# Designing a minibinder for a Sulfurovum lipoprotein

Our target was the ABC-type transport auxiliary lipoprotein component domain-containing protein from Sulfurovum: MFRTKTISTLLLLLTLGGCGTSSYYILSTAPQPATTYKSFNGVIGVEKVTVPKYLFKREIAVAKSNSQVSFLGGASWAEDIDEGLTQRLISYLQKKFKQPEVYGYPWGVGSQPKIRVKVQLSRFIAQGNRVYLDASIQLENLRTGKRKARLFSTSVPSGSQASSIVDAMDKAFDQLEEQVALGIKLF

We began with this 65-residue minibinder: QSDAEVEELVRRVIRAAAQENNEVIPLDDPNFILVRVTLDGRTYEVLYRRDGDRWRPVMVIYESQ

Predicted structure:
Amino acid sequence: MFRTKTISTLLLLLTLGGCGTSSYYILSTAPQPATTYKSFNGVIGVEKVTVPKYLFKREIAVAKSNSQVSFLGGASWAEDIDEGLTQRLISYLQKKFKQPEVYGYPWGVGSQPKIRVKVQLSRFIAQGNRVYLDASIQLENLRTGKRKARLFSTSVPSGSQASSIVDAMDKAFDQLEEQVALGIKLF
Amino acid sequence: QSDAEVEELVRRVIRAAAQENNEVIPLDDPNFILVRVTLDGRTYEVLYRRDGDRWRPVMVIYESQ
Repeated sequence: MFRTKTISTLLLLLTLGGCGTSSYYILSTAPQPATTYKSFNGVIGVEKVTVPKYLFKREIAVAKSNSQVSFLGGASWAEDIDEGLTQRLISYLQKKFKQPEVYGYPWGVGSQPKIRVKVQLSRFIAQGNRVYLDASIQLENLRTGKRKARLFSTSVPSGSQASSIVDAMDKAFDQLEEQVALGIKLF
Repeated sequence: QSDAEVEELVRRVIRAAAQENNEVIPLDDPNFILVRVTLDGRTYEVLYRRDGDRWRPVMVIYESQ
């Protein structure tokens, strides 16, 4: 009885010592687009991407149901995801249009945009074996007042581990970025 | 003007665009068409993209007020 308790205490201490390892993830790296568009004539301004509140948490969220969220252990975001996705979208549009004049808000006096880009995520989370992304995309030509608006939804296959979830989130946001670029091109 | 108002507008306009009597405007790229919609005295256009045998709405285009 005492020997069994001593062994159990040592095993518990060993498991606690092993819990100090965490993996940290980012989404701020823009992909290289497979194809590019002609340079856009004018400045593109990008507003900060709006994200659901669970993306402000340090831990990576997983939906258990339509109304329940849990958080993964041992995996965290290494950045503010709203800032990271904003920087990523700017960088992607720069690559897509071969253009250095894509700026985040606030933009300077000499950098006033022709096109304003607003992206709002209403869902960006793993549930079951997929990551879901729901967004609204609003584009405005500030010189003409013409607006374009879209509700965009996609899902990407995912495993249950944080690395697989983040990879699927990366791929889902790639699809959103392409749709934003398409909307800008057609101005 | 709110984001919720824009989302509701997009849904209303796409629903109206699905009706039979709207003007269809072909584009130079044959994978795209525009459908012109009038709602509440205002003109909207819906861009559709070809997806196999069907057309899928891509975006709603309109003038700001």

The site lay mostly on the target's strands. The binder's third strand paired, backbone to backbone, with target R147 to R150, while its helix rested against target K118, Q120, S136, Q138, A149 and L151. Nobody measured affinity here; every structure and outcome was a prediction.

## The helix and the paired strand

The first candidate swapped E to V at position 7, where the binder's helix leaned on target S136 and L151. Predicted binding was reduced. No reliable pose emerged, but the position may have needed a polar side chain.

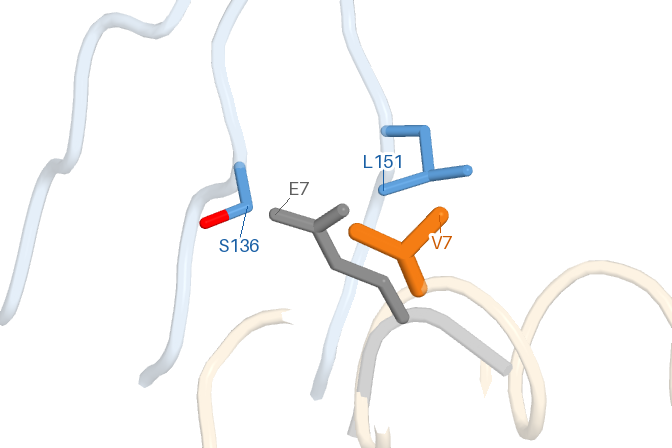
E to V at position 7, with the old side chain gray, the new one orange, and target residues S136 and L151 blue. Dashes in these pictures mark polar contacts in a single prediction; only those that persist from model to model count as bonds in the text.

Next came V to T at position 58, a third-strand residue with a backbone hydrogen bond to target R150. This came out far ahead in the prediction and became the running best. The same bond remained, so the contacts did not explain the gain; perhaps a small polar group suited the arginine's surroundings.

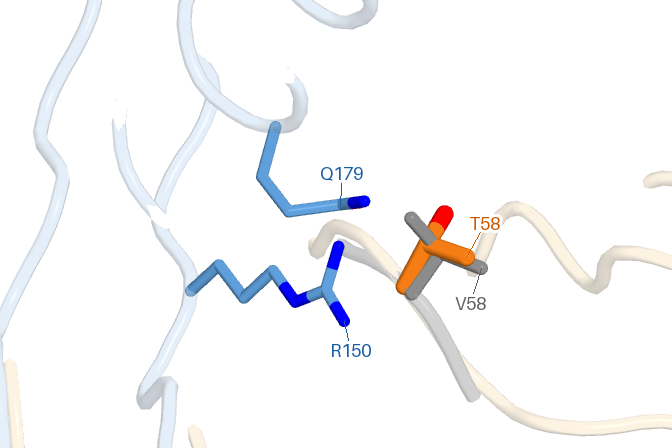
V to T at position 58, beside target R150 and Q179.

Three strand swaps followed together: T to Y at position 58, V to L at 60 and Y to D at 62. The old residues made backbone hydrogen bonds to target R150, A149 and R147, respectively, and Y62 also lay against R147. The set was predicted to be very damaging, leaving no dependable pose. Crowding or the lost ring at 62 could have been responsible.

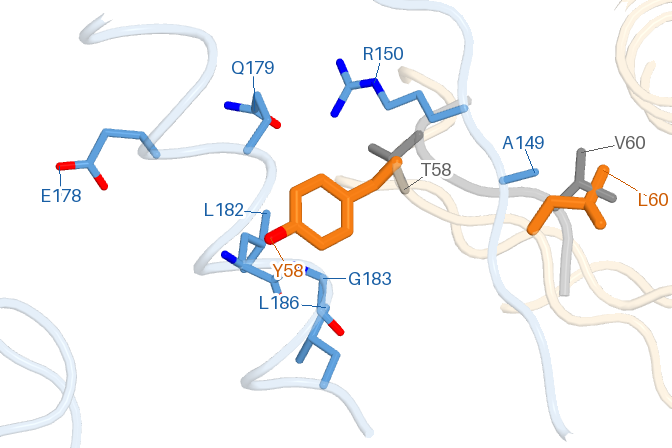
T to Y at position 58 and V to L at 60, laid onto the earlier pose near target A149, R150 and L182.

Another candidate combined D to H at position 3 with Y to F at 62, the residue against target R147. Binder D3 had a salt bridge to target K118 and hydrogen bonds to Q120 and Q138. Predicted binding fell sharply, and the binder could not be placed with confidence. Losing the carboxylate was a plausible cause, though neither swap was tested alone.

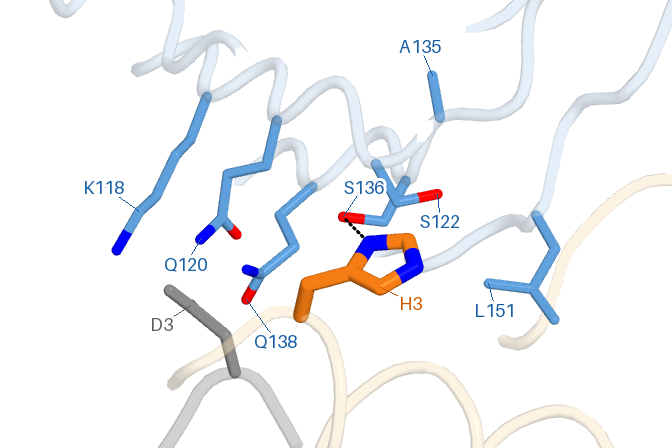
D to H at position 3, among target K118, Q120 and Q138.

Then came I to N at position 61 and E to G at 63. The isoleucine nestled against target K146 and K148; the glutamate only grazed T144 to K146. This pair finished far behind in the prediction. N61 hydrogen-bonded to target K148, but binder S64 lost its backbone pairing with target G145, and binder Q1 its bond to R147. A polar contact apparently could not replace packing along the lysines, or glycine loosened the strand.

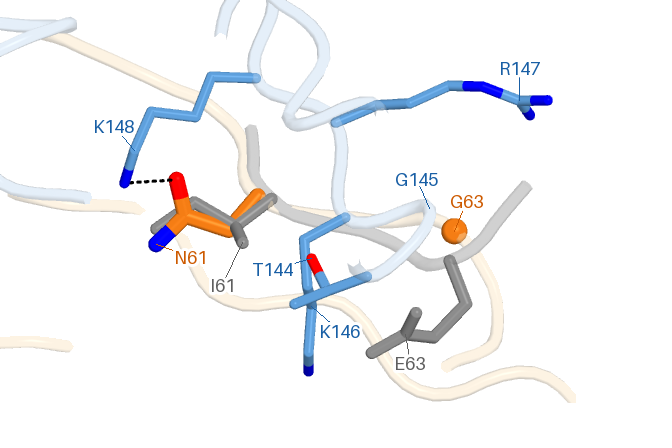
I to N at position 61 and E to G at 63, along target T144 to K148.

The next candidate carried D to E at position 3, V to A at 60 and Y to A at 62, altering the partners of target K118, A149 and R147. It was predicted to be highly harmful. With no trustworthy pose, we could only suspect that the longer acid fitted poorly or that the alanines removed too much packing.

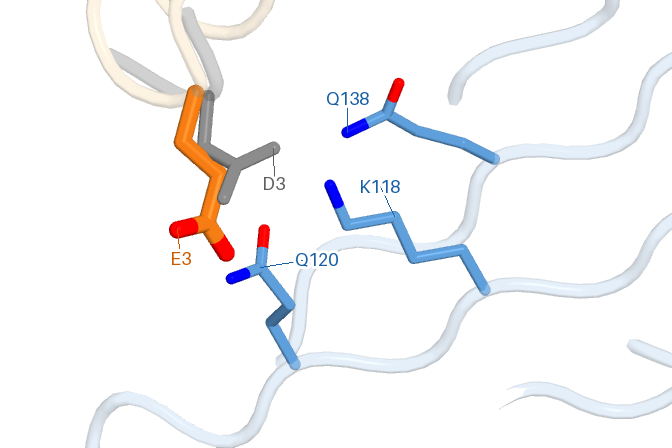
D to E at position 3, laid onto the earlier pose beside target K118, Q120 and Q138.

What about E to D at position 7 with Y to W at 62? The old side chains touched target S136 and L151, and R147, respectively. Predicted binding improved, giving a new running best. D7 hydrogen-bonded to target S136 while staying against L151, and W62 spread across R147, K148 and A149. Either the shorter acid or the broader ring could have supplied the gain.

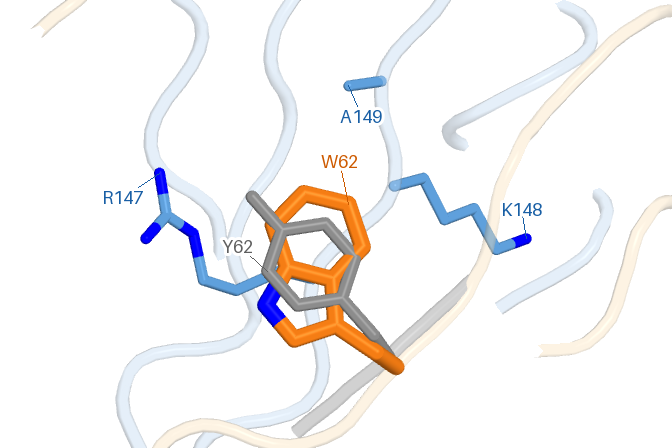
Y to W at position 62, against target R147, K148 and A149.

## The target's helix and loop

We then saw R to Q at position 49, which had brushed L182 on the target's helix, and E to D at 63, which by then rested on target K146. The pair was predicted to be advantageous and was carried forward. D63 formed a salt bridge with K146, while Q49 only skimmed target Q179 and L182. Binder F32 settled onto L182, although binder R56 approached the like-charged target R150. The bridge and packing may have outweighed that repulsion.

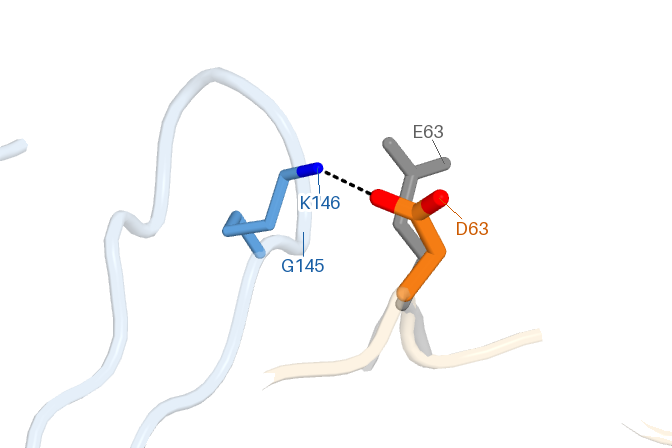
E to D at position 63, near target G145 and K146.

The following candidate made three swaps: F to I at position 32, I to F at 33 and S to G at 64. F32 touched target L182, I33 had no lasting partner, and S64 bonded to target G145 and leaned on R147. It came out ahead in the prediction and became the running best. Binder I32 and L47 met target L186, Q49 hydrogen-bonded to target Q179, and G64 kept the backbone pairing, though D63 lost its salt bridge. A better fit against the target's helix seemed a likely reason.

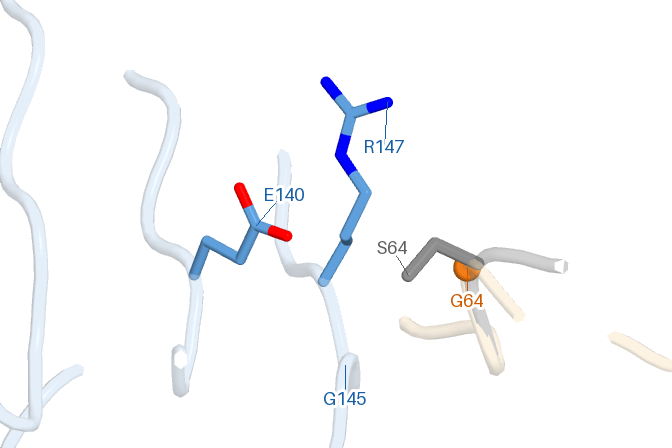
S to G at position 64, with target E140, G145 and R147.

## The central strand and its flanks

Position 58, now resting on target R150, went from T to Q. The swap was predicted to be harmful. Glutamine added a hydrogen bond to R150, but binder Q49 lost its bond to target Q179, suggesting that the longer side chain disturbed its neighbor.

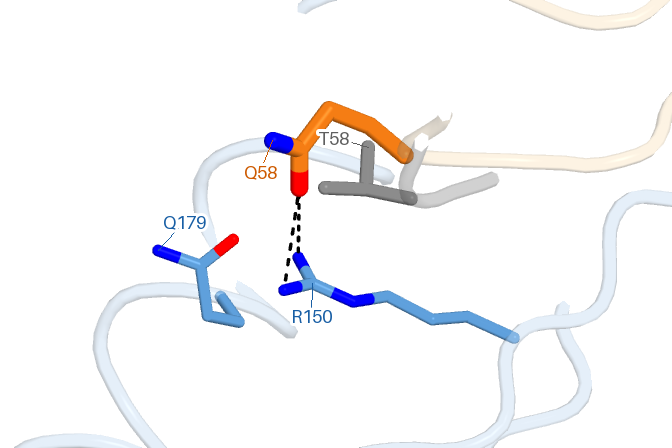
T to Q at position 58, beside target R150 and Q179.

Next were V to K at position 10, which sat against target A149 and L151, and I to N at 32, which sat against target L186. Predicted binding was greatly reduced, and no convincing pose remained. Both swaps put polar groups against hydrophobic surfaces, where shedding water was probably costly.

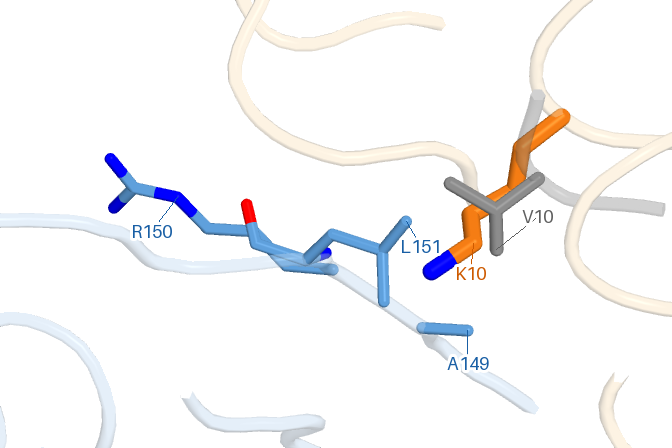
V to K at position 10, facing target A149, R150 and L151.

At the binder's tip, Q to Y at position 65 replaced a residue hydrogen-bonded to the backbone of target T144. Predicted binding was essentially unchanged, so the running best stood. Tyrosine found no stable partner, but binder D63 regained its salt bridge to target K146, perhaps compensating.

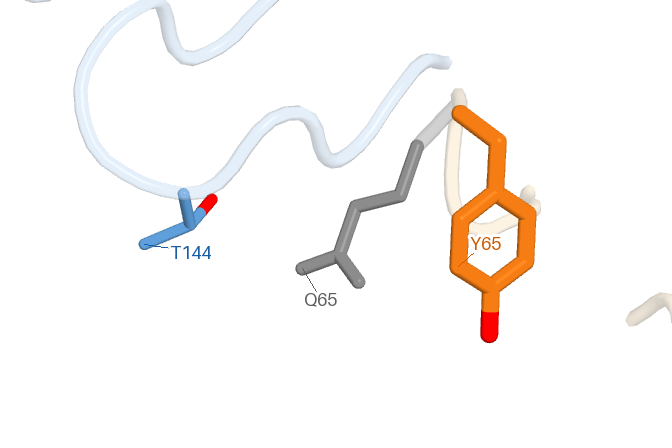
Q to Y at position 65, near target T144.

Another candidate paired V to N at position 6, which touched target Q138, with V to D at 60, whose backbone paired with target A149. It fell far behind in the prediction. The pose was uncertain, but burying a charge at 60 or losing nonpolar packing at 6 offered possible explanations.

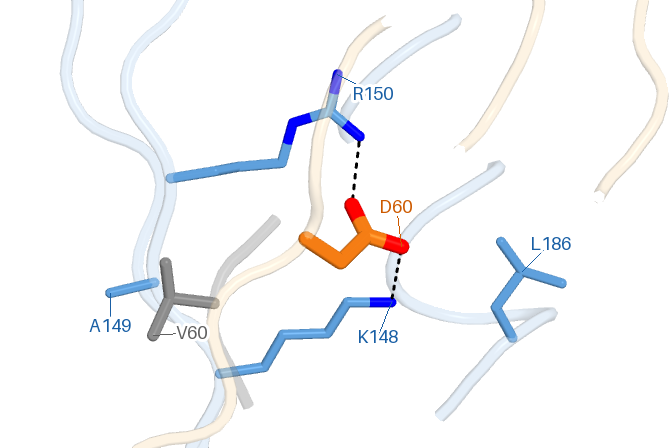
V to D at position 60, among target K148, A149, R150 and L186.

Along the third strand came R to W at position 56, M to Y at 59 and W to L at 62. R56 had no persistent contact, while M59 covered target K148 to R150 and W62 covered R147 to A149. The trio was predicted to be damaging. W56 found no partner, and Y59 reached further, to target I137, L139, Q179 and G183. However, L62 kept only R147, and binder Q49 and G64 lost their hydrogen bonds. The added contacts apparently did not repay those losses.

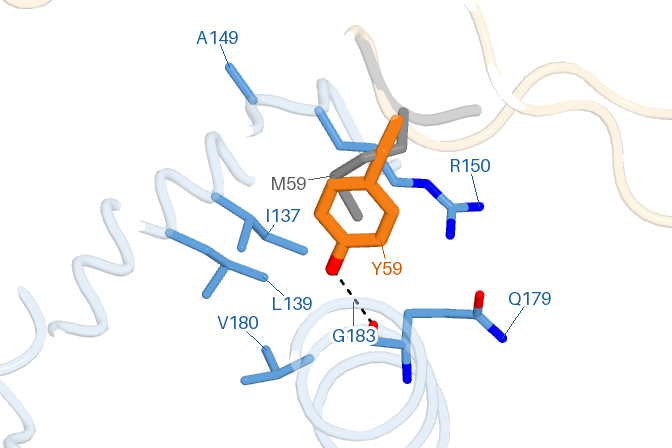
M to Y at position 59, with target I137, L139, Q179 and G183.

We also saw R to Q at position 11, which lay on target L151, with Q to I at 49, which hydrogen-bonded to target Q179. This candidate came out behind in the prediction. Q11 still touched L151, but I49 merely grazed target L182, and binder L47 left target L186. That pointed toward position 49, without isolating it.

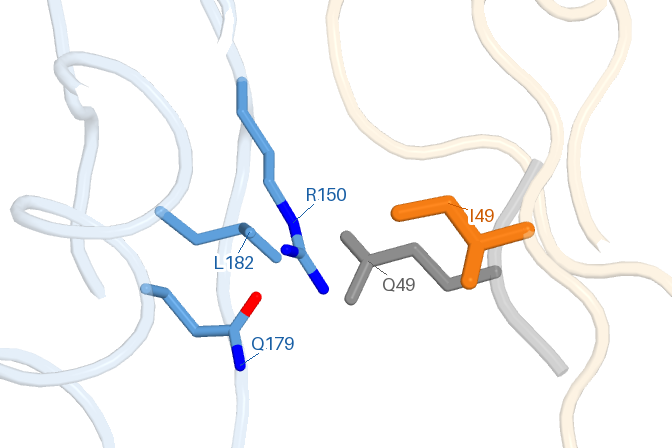
Q to I at position 49, near target R150, Q179 and L182.

## The whole interface

The overall best, far ahead of the start in the prediction and confidently posed, was this: QSDAEVDELVRRVIRAAAQENNEVIPLDDPNIFLVRVTLDGRTYEVLYQRDGDRWRPTMVIWDGQ

It carried D7, I32, F33, Q49, T58, W62, D63 and G64 as its swaps, and only T58 had been tested alone.

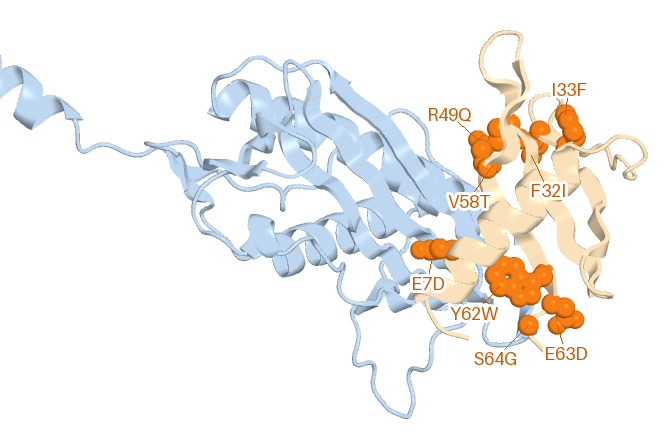
The final complex, with the target pale blue, the binder pale orange, and side chains that differ from the start as orange spheres.

So what did this target want? The predictions favored a binder strand paired with target G145 to R150, bearing a small polar threonine at 58, nonpolar residues at 60 and 61, and a broad aromatic ring at 62. On the binder's helix, they favored aspartates at 3 and 7, facing target K118 and S136, and valines at 6 and 10. Against the target's helix, they favored hydrophobic residues at 32 and 47 for L186, and glutamine at 49 for Q179.

Binder position 65 tolerated tyrosine. The predictions argued against valine at 7, long side chains at 58 and, judging from combined swaps, replacing D3, shrinking the ring at 62, or putting polar groups at 6, 10, 32, 60 and 61.